The surface covered by the binder, an antibody Fv made of a VH and a VL chain, was a polar face of the target, the DUF952 domain-containing protein from Aquisalinus. Helices, strand edges and loops all contributed to it. Acidic side chains lay on one part, lysine and arginine on another, and several histidines surrounded a small patch of greasy and aromatic residues. Structures and binding changes alike were a computational model's predictions, not observations. Residues were numbered sequentially along each chain.

Target sequence: MEPTIIYRLLTEEDWSAARADALVPRRAIDEADGYFHLSAENQLIETANLHFDGTDTLFALGFDAAALEADLKWEMAPKRGQEFPHFYGDALRVKHADRLLRLDRRPGGSFAVTGMDSL

Starting antibody: VH: EVQLVQSGAEVKKPGSSVKVSCKASGGTLLYYKVSWVRQAPGQGLEWMGGYFFEARIANYAQKFQGRVTITADESTSTAYMELSSLRSEDTAVYYCAREDKDDDDGEYSGTRYLGYWGQGTLVTVSS VL: DIQMTQSPSSLSASVGDRVTITCRASQSIETFLNWYQQKPGKAPKLLIYDASSLQSGVPSRFSGSGSGTDFTLTISSLQPEDFATYYCQQTYSVITTFGQGTKLEIK

Folding the sequences together gives this model.
Amino acid sequence: MEPTIIYRLLTEEDWSAARADALVPRRAIDEADGYFHLSAENQLIETANLHFDGTDTLFALGFDAAALEADLKWEMAPKRGQEFPHFYGDALRVKHADRLLRLDRRPGGSFAVTGMDSL
Amino acid sequence: EVQLVQSGAEVKKPGSSVKVSCKASGGTLLYYKVSWVRQAPGQGLEWMGGYFFEARIANYAQKFQGRVTITADESTSTAYMELSSLRSEDTAVYYCAREDKDDDDGEYSGTRYLGYWGQGTLVTVSS
Amino acid sequence: DIQMTQSPSSLSASVGDRVTITCRASQSIETFLNWYQQKPGKAPKLLIYDASSLQSGVPSRFSGSGSGTDFTLTISSLQPEDFATYYCQQTYSVITTFGQGTKLEIK
């Protein structure tokens, strides 16, 4: 079975902190909700467009869903009409990431994936 | 419109336990967190704990850790709160409330609030 | 747990007055703060969420402001039905907490 990769969107600042600390930083909303907000591959671009309007470059840190399985829950987001992966674990570790995507905002305002590095 | 209906008032002796139910009608608890909040006579609101139905995860206020257990029956959209080793200072009205999240899509934004409350259940602890 | 302190504990005011109630958090909670109104014998009712967003159906005389550690609920022109106790709540953590309450009495 092909691995399912799920992603954490990161600003440049978030990625810099994650590399330095070996831990993905929590956003305030993660603390309030009690889980890391993640995205499936087919959810990345819309999520980036909706919630990251203040920047032109993002990174998406990809994890094998099987590696997170014990603490991973797919939960409904009613307005999006989709289930999203939520990670309830205490820490999301950079060393467990499978890959890194680069996303850049195109002329016209939408993000696109512009690069990928295996990790 | 969702309504939360709680079980009726109870009179308990010290040292016993109480289990209060909270049933949703006109909606579901499945995709939501339910909180339990108590209020002693003449006192303020005190959050006891909450339960994410879909995730099946409970969180408890430190004051109640070890004495409170929050459970659910998903098939009947019913939450339960059980408080053990009752004392007279546990005399209070116990509320359940459903946490809602108001935002455009529920991801990376939006905050939670207690939007729908049950009618309250008076628990009296006396000898 | 994050402590929430309300001020004043009680106050008396007349119909038509402008009333302010404050809430202070023991640490920054950004805008993760709600305000509730509770009348005697009734369950609390949500007024304001996310510090300043007015819940549907709440009269526009209610407003909220603040961020970080200091928050204010304002009633611009007090009405007789506003006699109640008001509570703030932080939701910055899954372990949420309420302020101790502010009782508003109408002269």
């Amino acid at each position: 079975m092909e691995p399912t990769i799920i992603y954490r969107l990161l600003t440049e600042e978030d990625w810099s902190a994650a590399r330095a600390d070996a831990l993905v930083p929590r956003r305030a909303i993660d603390e309030a909700d009690g889980y890391f907000h993640l995205s499936a591959e087919n959810q990345l671009i819309e999520t980036a467009n909706l919630h990251f309007d203040g920047t032109d470059t993002l990174f998406a840190l990809g994890f094998d869903a099987a590696a997170l399985e014990a603490d991973l829950k797919w939960e409904m987001a009613p307005k999006r009409g989709q289930e999203f992966p939520h990670f309830y674990g205490d820490a999301l570790r950079v060393k467990h990431a499978d890959r890194l995507l680069r996303l850049d905002r195109r002329p016209g305002g939408s993000f696109a994936v512009t690069g990928m590095d295996s990790l | 419109e969702v309504q939360l209906v709680q079980s009726g008032a109870e009179v308990k002796k010290p040292g016993s336990s109480v289990k209060v139910s909270c049933k949703a009608s006109g909606g579901t608890l499945l995709y939501y967190k339910v909180s339990w909040v108590r209020q002693a006579p003449g006192q303020g609101l005190e959050w006891m704990g909450g339960y994410f139905f879909e995730a099946r995860i409970a969180n408890y206020a430190q004051k109640f850790q070890g004495r409170v257990t929050i459970t659910a029956d998903e098939s009947t959209s019913t939450a339960y709160m059980e408080l053990s080793s009752l004392r007279s200072e546990d005399t209070a009205v116990y509320y359940c409330a459903r946490e809602d999240k108001d935002d455009d899509d529920g991801e990376y934004s939006g905050t939670r609030y207690l939007g729908y409350w049950g009618q309250g259940t008076l628990v009296t602890v006396s000898s | 747990d994050i402590q929430m302190t309300q001020s004043p504990s009680s106050l008396s005011a007349s119909v038509g007055d402008r009333v302010t109630i404050t809430c202070r958090a023991s640490q920054s909670i950004e805008t993760f703060l709600n305000w509730y109104q509770q009348k005697p014998g009734k369950a609390p009712k949500l007024l304001i969420y996310d510090a300043s967003s007015l819940q549907s159906g709440v009269p526009s005389r209610f407003s909220g402001s603040g961020s970080g550690t200091d928050f204010t609920l304002t009633i611009s022109s007090l009405q007789p039905e506003d006699f109640a106790t008001y509570y703030c709540q932080q939701t910055y953590s899954v372990i949420t907490t309420f302020g101790q309450g502010t009782k508003l009495e109408i002269k």

In the starting model, the long CDR-H3 of VH made most of the contacts. Y108 sat among target residues L9, R27, H37, T47, H51 and F52, while D105 paired with R80 and E107 hydrogen-bonded to H37 and H86. K101 and R112 both formed salt bridges with D33. CDR-H1 and CDR-H2 lay over the strands around E75 and M76, and VL covered the helix containing A28 and A32. This design was the first template. A mutated design replaced it only when its predicted binding was stronger.

The first round paired two mutations: F to V at position 52 of VH, in CDR-H2, and Y to W at position 92 of VL, in CDR-L3. F52 only grazed target residues D33 and Y88, while Y92 shared a backbone-to-backbone hydrogen bond with A32. The model rated the double mutant much less likely to bind, and the template was kept. It found no placement it trusted, so the new contacts could not be read and the loss could not be assigned to either mutation.

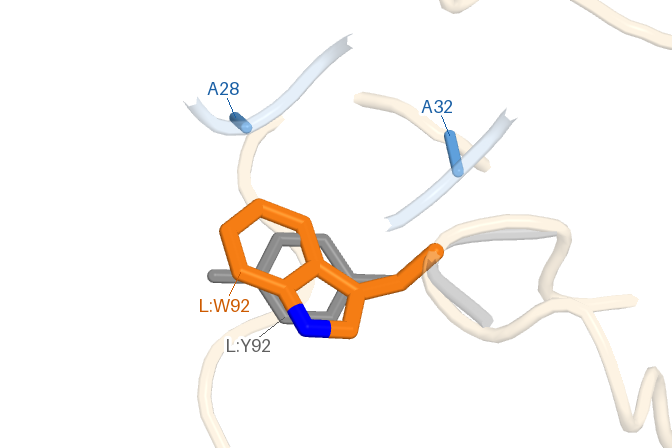
Mutation Y to W at position 92 of VL, near target residues A28 and A32, with the old side chain in gray, the new one in orange and the target's residues in blue; the variant is laid onto the earlier design's pose. Only one of the repeated predictions is pictured each time, with dashes for its possible hydrogen bonds; the text follows the consensus of the predictions, so the two can differ.

Position 52 of VH was then mutated alone, F to K. The phenylalanine had made only slight contact with D33 and Y88. Predicted binding was stronger, and K52 entered the template. The lysine formed a salt bridge with target residue E75, and I57 nearby gained packing against K73, although E107 lost a backbone hydrogen bond to H51 and R112 one to Y35. A positive charge probably suited this acidic spot better than an aromatic ring with little to rest on.

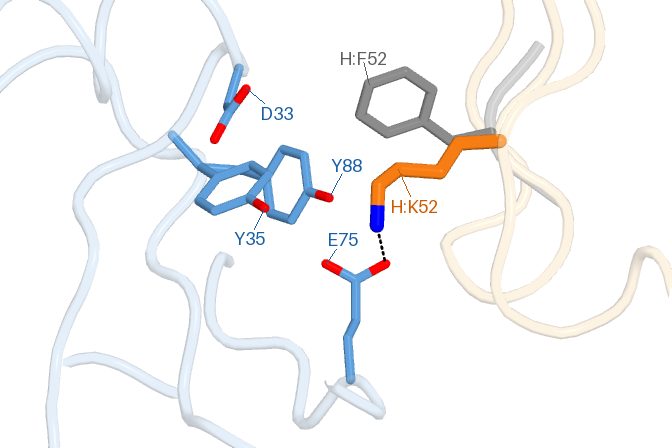
Mutation F to K at position 52 of VH, near target residues D33, Y35, E75 and Y88.

Another round joined Y to L at position 31 of VH, in CDR-H1, with E to L at position 30 of VL, in CDR-L1. Y31 packed against target residues M76 and P78; E30 had only marginal contact with A28. By the model, the altered antibody was much less likely to bind, so both mutations were dropped. No reliable pose emerged. Losing the tyrosine's ring may have mattered, but the two changes were not separated.

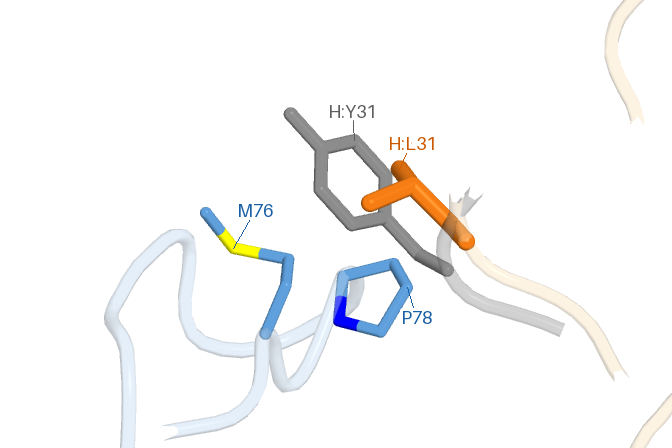
Mutation Y to L at position 31 of VH, near target residues M76 and P78.

Y to E at position 108 of VH came next. The tyrosine packed against target residues R27, H37, T47, H51 and F52, and its side chain hydrogen-bonded to the backbone of H37. Predicted binding became weaker, and Y108 stayed. The glutamate kept only its packing against H51. D105 also lost its bonds to H51 and R80, and K52 its salt bridge with E75, while D104 gained contact with R80. A smaller, charged side chain probably could not fill the space the aromatic ring had occupied.

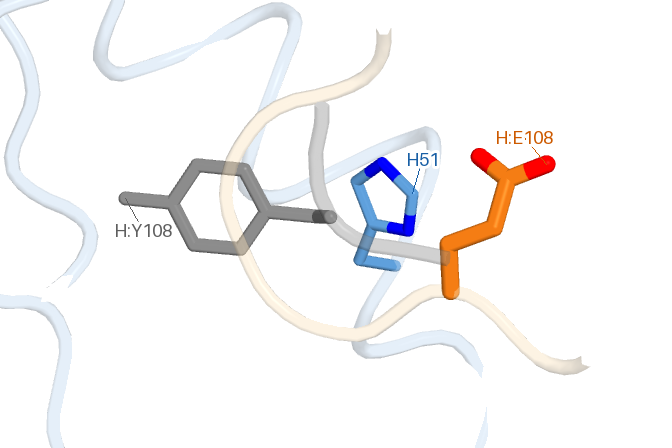
Mutation Y to E at position 108 of VH, near target residue H51, with the old binder laid onto the new pose.

In the same loop, K was changed to Y at position 101 of VH. The lysine had formed a salt bridge with target residue D33, and its backbone hydrogen-bonded to K79. The model favored the mutant with stronger predicted binding, and Y101 joined the template. The backbone bond remained and the new ring packed against K79. K52 exchanged its salt bridge with E75 for a hydrogen bond to the backbone of D33, D104 reached L50, and E99 came near the similarly charged D33. The ring's packing may have been worth more than the salt bridge given up.

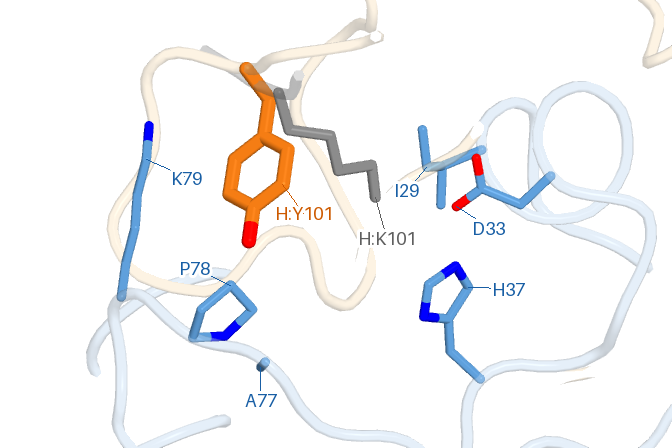
Mutation K to Y at position 101 of VH, near target residues I29, D33, H37, A77, P78 and K79.

The following round put H in place of D at position 105 of VH. The aspartate hydrogen-bonded to target residue H51, packed against H51 and R80, and formed a salt bridge with R80. The mutant was less likely to bind, by the model, and the template stood. The histidine retained only a backbone hydrogen bond to H51. Elsewhere, D104 lost L50 and E107 its packing against H86, though E107 gained a backbone bond to H37 and Y92 of VL packed against A28. Histidine lacks the negative charge that had paired with R80, a likely reason for the loss.

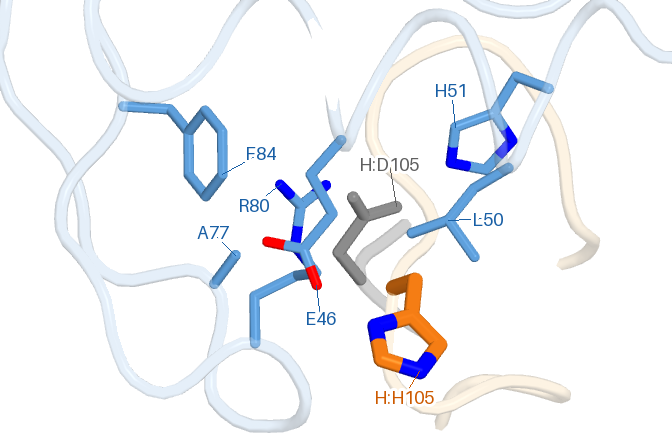
Mutation D to H at position 105 of VH, near target residues E46, L50, H51, A77, R80 and F84.

Two residues at the margins were mutated together: T to P at position 111 of VH, in CDR-H3, and T to Q at position 91 of VL, in CDR-L3. T111 had no steady contact with the target, and T91 only brushed A32. Predicted binding was weaker, and neither mutation was kept. Direct contacts at the two sites hardly changed, so they do not explain the result. Nearby, D104 lost L50, Y108 lost R8, and the backbone bond of E107 shifted from H51 to H37. Proline's rigidity may have disturbed the loop, but the pair leaves this unsettled.

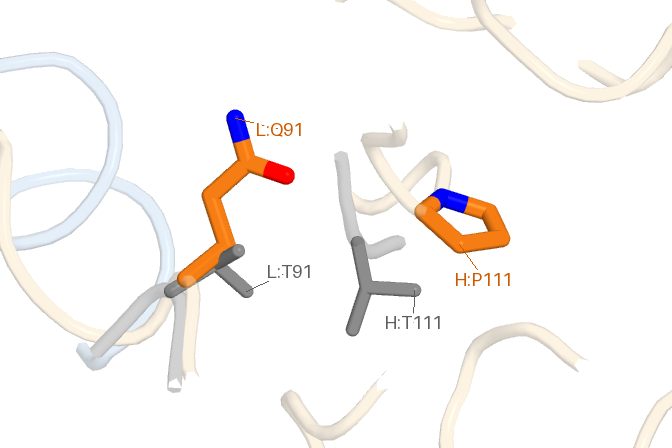
Mutations T to P at position 111 of VH and T to Q at position 91 of VL, with no target residue close enough to be drawn.

Position 101 of VH was revisited with Y to D. In the template, Y101 packed against target residue K79 and hydrogen-bonded to it through its backbone. The aspartate made binding less likely in the model's view, and the tyrosine remained. D101 kept the backbone bond and added a salt bridge with K79, but the ring's packing was gone. E54 lost M76, D104 lost L50, and the backbone bond of E107 again moved from H51 to H37. The new charge pair apparently did not make up for the missing aromatic surface.

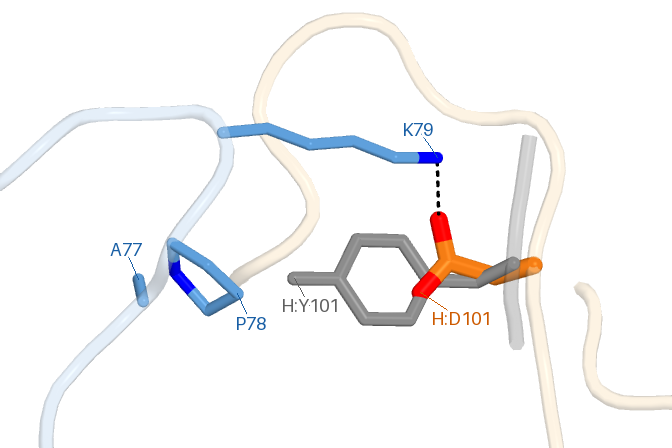
Mutation Y to D at position 101 of VH, near target residues A77, P78 and K79.

E107 of VH was the next residue mutated, to V. Its side chain hydrogen-bonded to target residues H37 and H86 and packed against F84 and H86, while its backbone bonded to H51. Weaker binding was predicted, and E107 was retained. The valine still packed against F84, and its backbone now bonded to H37, but both side-chain hydrogen bonds were lost. D102 gained a backbone bond to K79 as D104 left L50. Valine's side chain cannot hydrogen-bond, which probably left the two histidines poorly served.

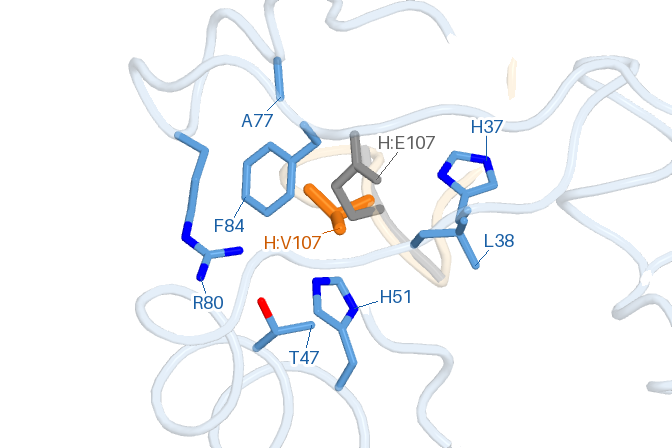
Mutation E to V at position 107 of VH, near target residues H37, L38, T47, H51, A77, R80 and F84.

A further round changed D to M at position 105 of VH, where the aspartate held target residues H51 and R80. The model gave the methionine weaker predicted binding, and the template did not change. M105 made only light contact with P78, K79 and R80. D102 and E107 gained backbone bonds, to K79 and H37, while E54 lost M76, D104 lost L50 and E107 lost its packing against H86. An uncharged side chain could not replace the salt bridge with R80, the likeliest cause.

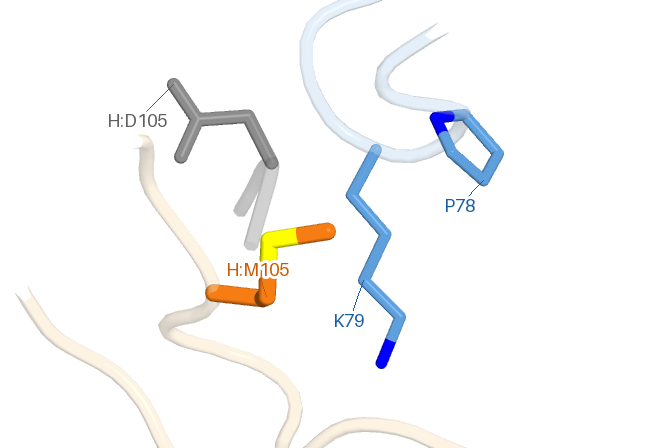
Mutation D to M at position 105 of VH, near target residues P78 and K79, with the old binder laid onto the new pose.

Both neighboring tyrosines of CDR-H1 in VH were then mutated, Y to R at position 31 and Y to H at position 32. Y31 packed against target residues M76 and P78, and Y32 against P78. The double mutant was much less likely to bind, by the model, and was discarded. Its pose could not be trusted, so no new contacts can be described. The loss of aromatic packing on this greasy spot is a plausible reason, without showing which tyrosine mattered more.

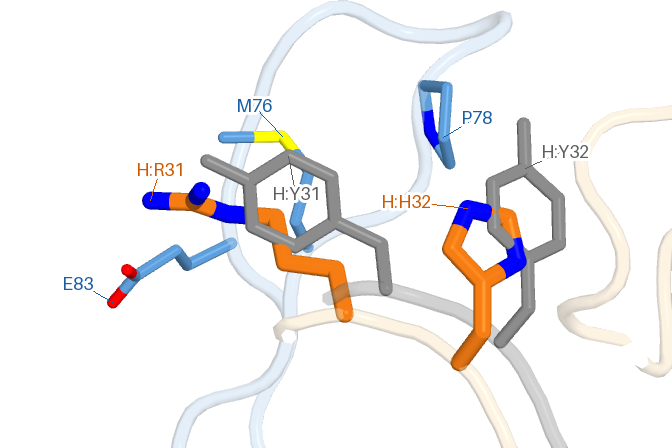
Mutations Y to R at position 31 and Y to H at position 32 of VH, near target residues M76, P78 and E83.

On the VL side, two adjacent CDR-L3 residues were changed, Y to R at position 92 and S to R at position 93. Y92 shared its backbone-to-backbone hydrogen bond with target residue A32, and S93 came only lightly near E31 and A32. Predicted binding was stronger, and both arginines entered the template. Each formed a salt bridge with E31; R92 also packed against A28 and E31 and preserved the bond to A32. K52 of VH returned to its salt bridge with E75, while E54 lost M76. Added positive charge beside an acidic residue probably helped, though the arginines were not tested apart.

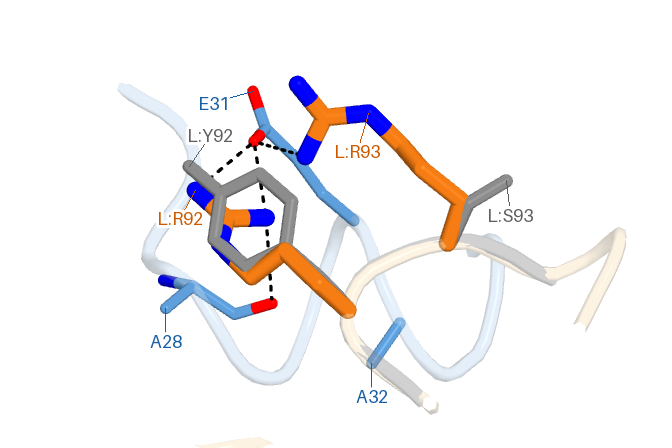
Mutations Y to R at position 92 and S to R at position 93 of VL, near target residues A28, E31 and A32.

The next pair was R to Y at position 112 of VH, in CDR-H3, and V to I at position 94 of VL, in CDR-L3. R112 packed against target residue I29 and formed a salt bridge with D33, whereas V94 lightly touched E31, A32, D33 and G34. The model judged this antibody much less likely to bind, and the template was unchanged. Y112 had no steady contact, although I94 packed against D33 and G34. D100 also lost its salt bridge with K79. The missing charge pair with D33 may account for much of the drop, but the isoleucine's share is unknown.

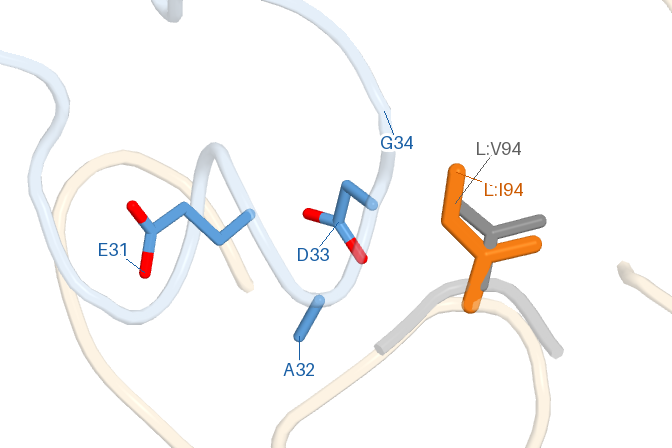
Mutation V to I at position 94 of VL, near target residues E31, A32, D33 and G34.

Position 108 of VH was tried again, Y to H. By now the tyrosine also packed against target residues R8, L9 and L38, its side chain hydrogen-bonded to the backbone of L9 and H37, and its own backbone bonded to R27. Predicted binding was weaker with histidine, so Y108 was kept. H108 packed against H51 alone. D100 lost its salt bridge with K79, Y101 its packing there, and E107 replaced a hydrogen bond to H37 with packing. Histidine is aromatic but smaller and more polar, and probably filled the site less well.

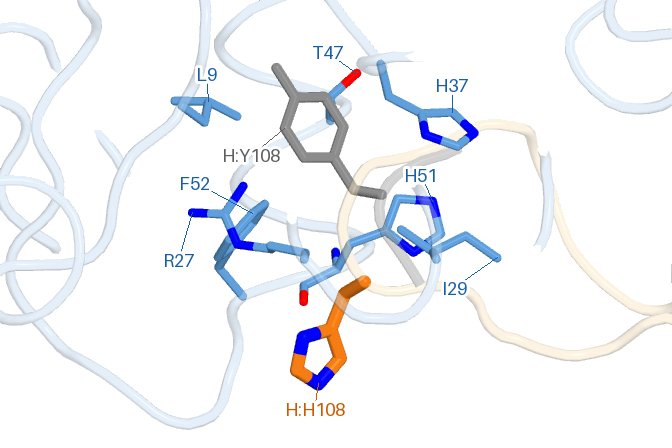
Mutation Y to H at position 108 of VH, near target residues L9, R27, I29, H37, T47, H51 and F52.

Another round combined Y to L at position 108 of VH with D to T at position 103 of the same loop. Y108 had the broad contacts just described; D103 only skimmed target residues H51 and K79. This version was less likely to bind, by the model, and was set aside. L108 packed against H37 and H51, and T103 stayed at the edge of K79. D104 lost L50, while E107 and S109 lost hydrogen bonds to H51. Leucine is greasy but has neither the ring nor the hydroxyl of tyrosine, a likely handicap, though T103 may have contributed.

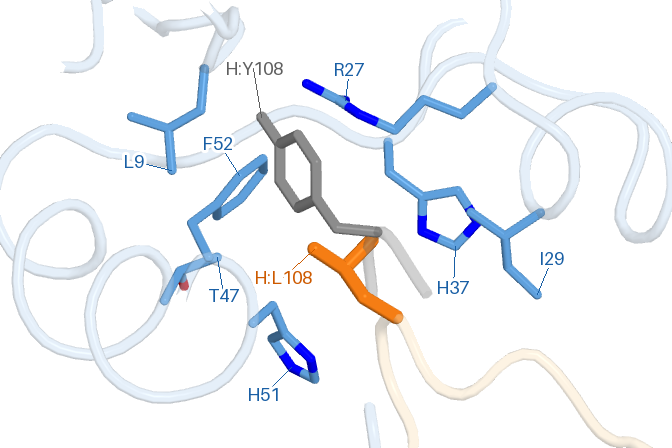
Mutation Y to L at position 108 of VH, near target residues L9, R27, I29, H37, T47, H51 and F52.

A to I at position 55 of VH, in CDR-H2, was joined with R to K at position 92 of VL. A55 packed against target residues K73 and Y88, and its backbone hydrogen-bonded to E75; R92 held E31 by a salt bridge, packed against A28 and E31, and shared a backbone bond with A32. The pair gave weaker predicted binding, and the template remained. I55 packed against K73, E75 and Y88 but lost the backbone bond. K92 kept its salt bridge and the bond to A32, without the packing. Isoleucine's bulk may have displaced the CDR-H2 backbone, yet the lysine could equally be responsible.

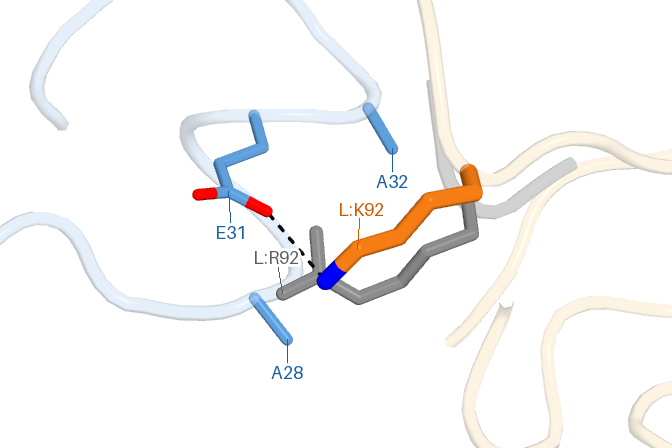
Mutation R to K at position 92 of VL, near target residues A28, E31 and A32.

D105 of VH was mutated once more, this time to P, with the aspartate still bonded to target residues H51 and R80. The model predicted weaker binding, and D105 stayed. P105 made backbone contacts with Y35 and H37 instead. D102 and E107 gained backbone bonds to K79 and H37, but K52 exchanged its salt bridge with E75 for the backbone of D33, A55 lost its bond to E75, and Y32 lost P78. Proline has no charge to offer R80, which probably weighed against it.

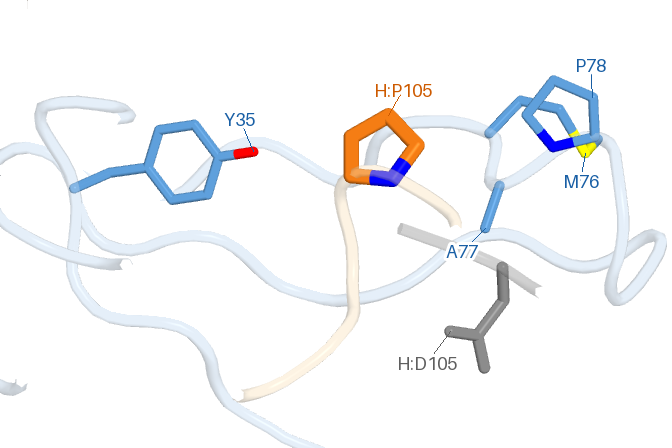
Mutation D to P at position 105 of VH, near target residues Y35, M76, A77 and P78, with the old binder laid onto the new pose.

The overall best design was therefore the template carrying F to K at position 52 and Y at position 101 in place of K in VH, with R at positions 92 and 93 of VL. Its predicted binding was much stronger than that of the starting antibody, and the model placed its interface with confidence.

Overall best antibody: VH: EVQLVQSGAEVKKPGSSVKVSCKASGGTLLYYKVSWVRQAPGQGLEWMGGYKFEARIANYAQKFQGRVTITADESTSTAYMELSSLRSEDTAVYYCAREDYDDDDGEYSGTRYLGYWGQGTLVTVSS VL: DIQMTQSPSSLSASVGDRVTITCRASQSIETFLNWYQQKPGKAPKLLIYDASSLQSGVPSRFSGSGSGTDFTLTISSLQPEDFATYYCQQTRRVITTFGQGTKLEIK

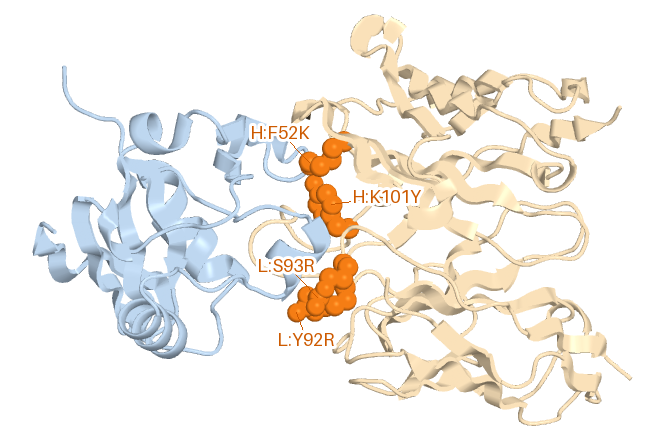
The whole complex of the overall best design, with the target in pale blue, the binder in pale orange and the side chains that differ from the starting antibody as orange spheres.

For this target, the predictions favored a binder whose CDR-H3 carried the center of the interface. Position 108 of VH wanted a tyrosine: glutamate and histidine were each weaker alone, as was leucine alongside a second mutation. Position 105 wanted an aspartate for R80 and H51; histidine, methionine and proline all fell short. Position 107 favored a glutamate able to hydrogen-bond to H37 and H86 over valine. At position 101, tyrosine against K79 was preferred to both lysine and aspartate, so a charge pair was not always the better choice.

Around these, positive charge suited the target's acidic residues: lysine at position 52 of VH facing E75, and arginines at positions 92 and 93 of VL facing E31, credited only as a pair. R112 of VH, facing D33, and the CDR-H1 tyrosines 31 and 32, over M76 and P78, were best left alone, though each was mutated only in company. The predictions also advised against proline at position 105 and cast doubt on it at 111, and gave no support to extra bulk at position 55. Whether any of these antibodies really binds remains unknown.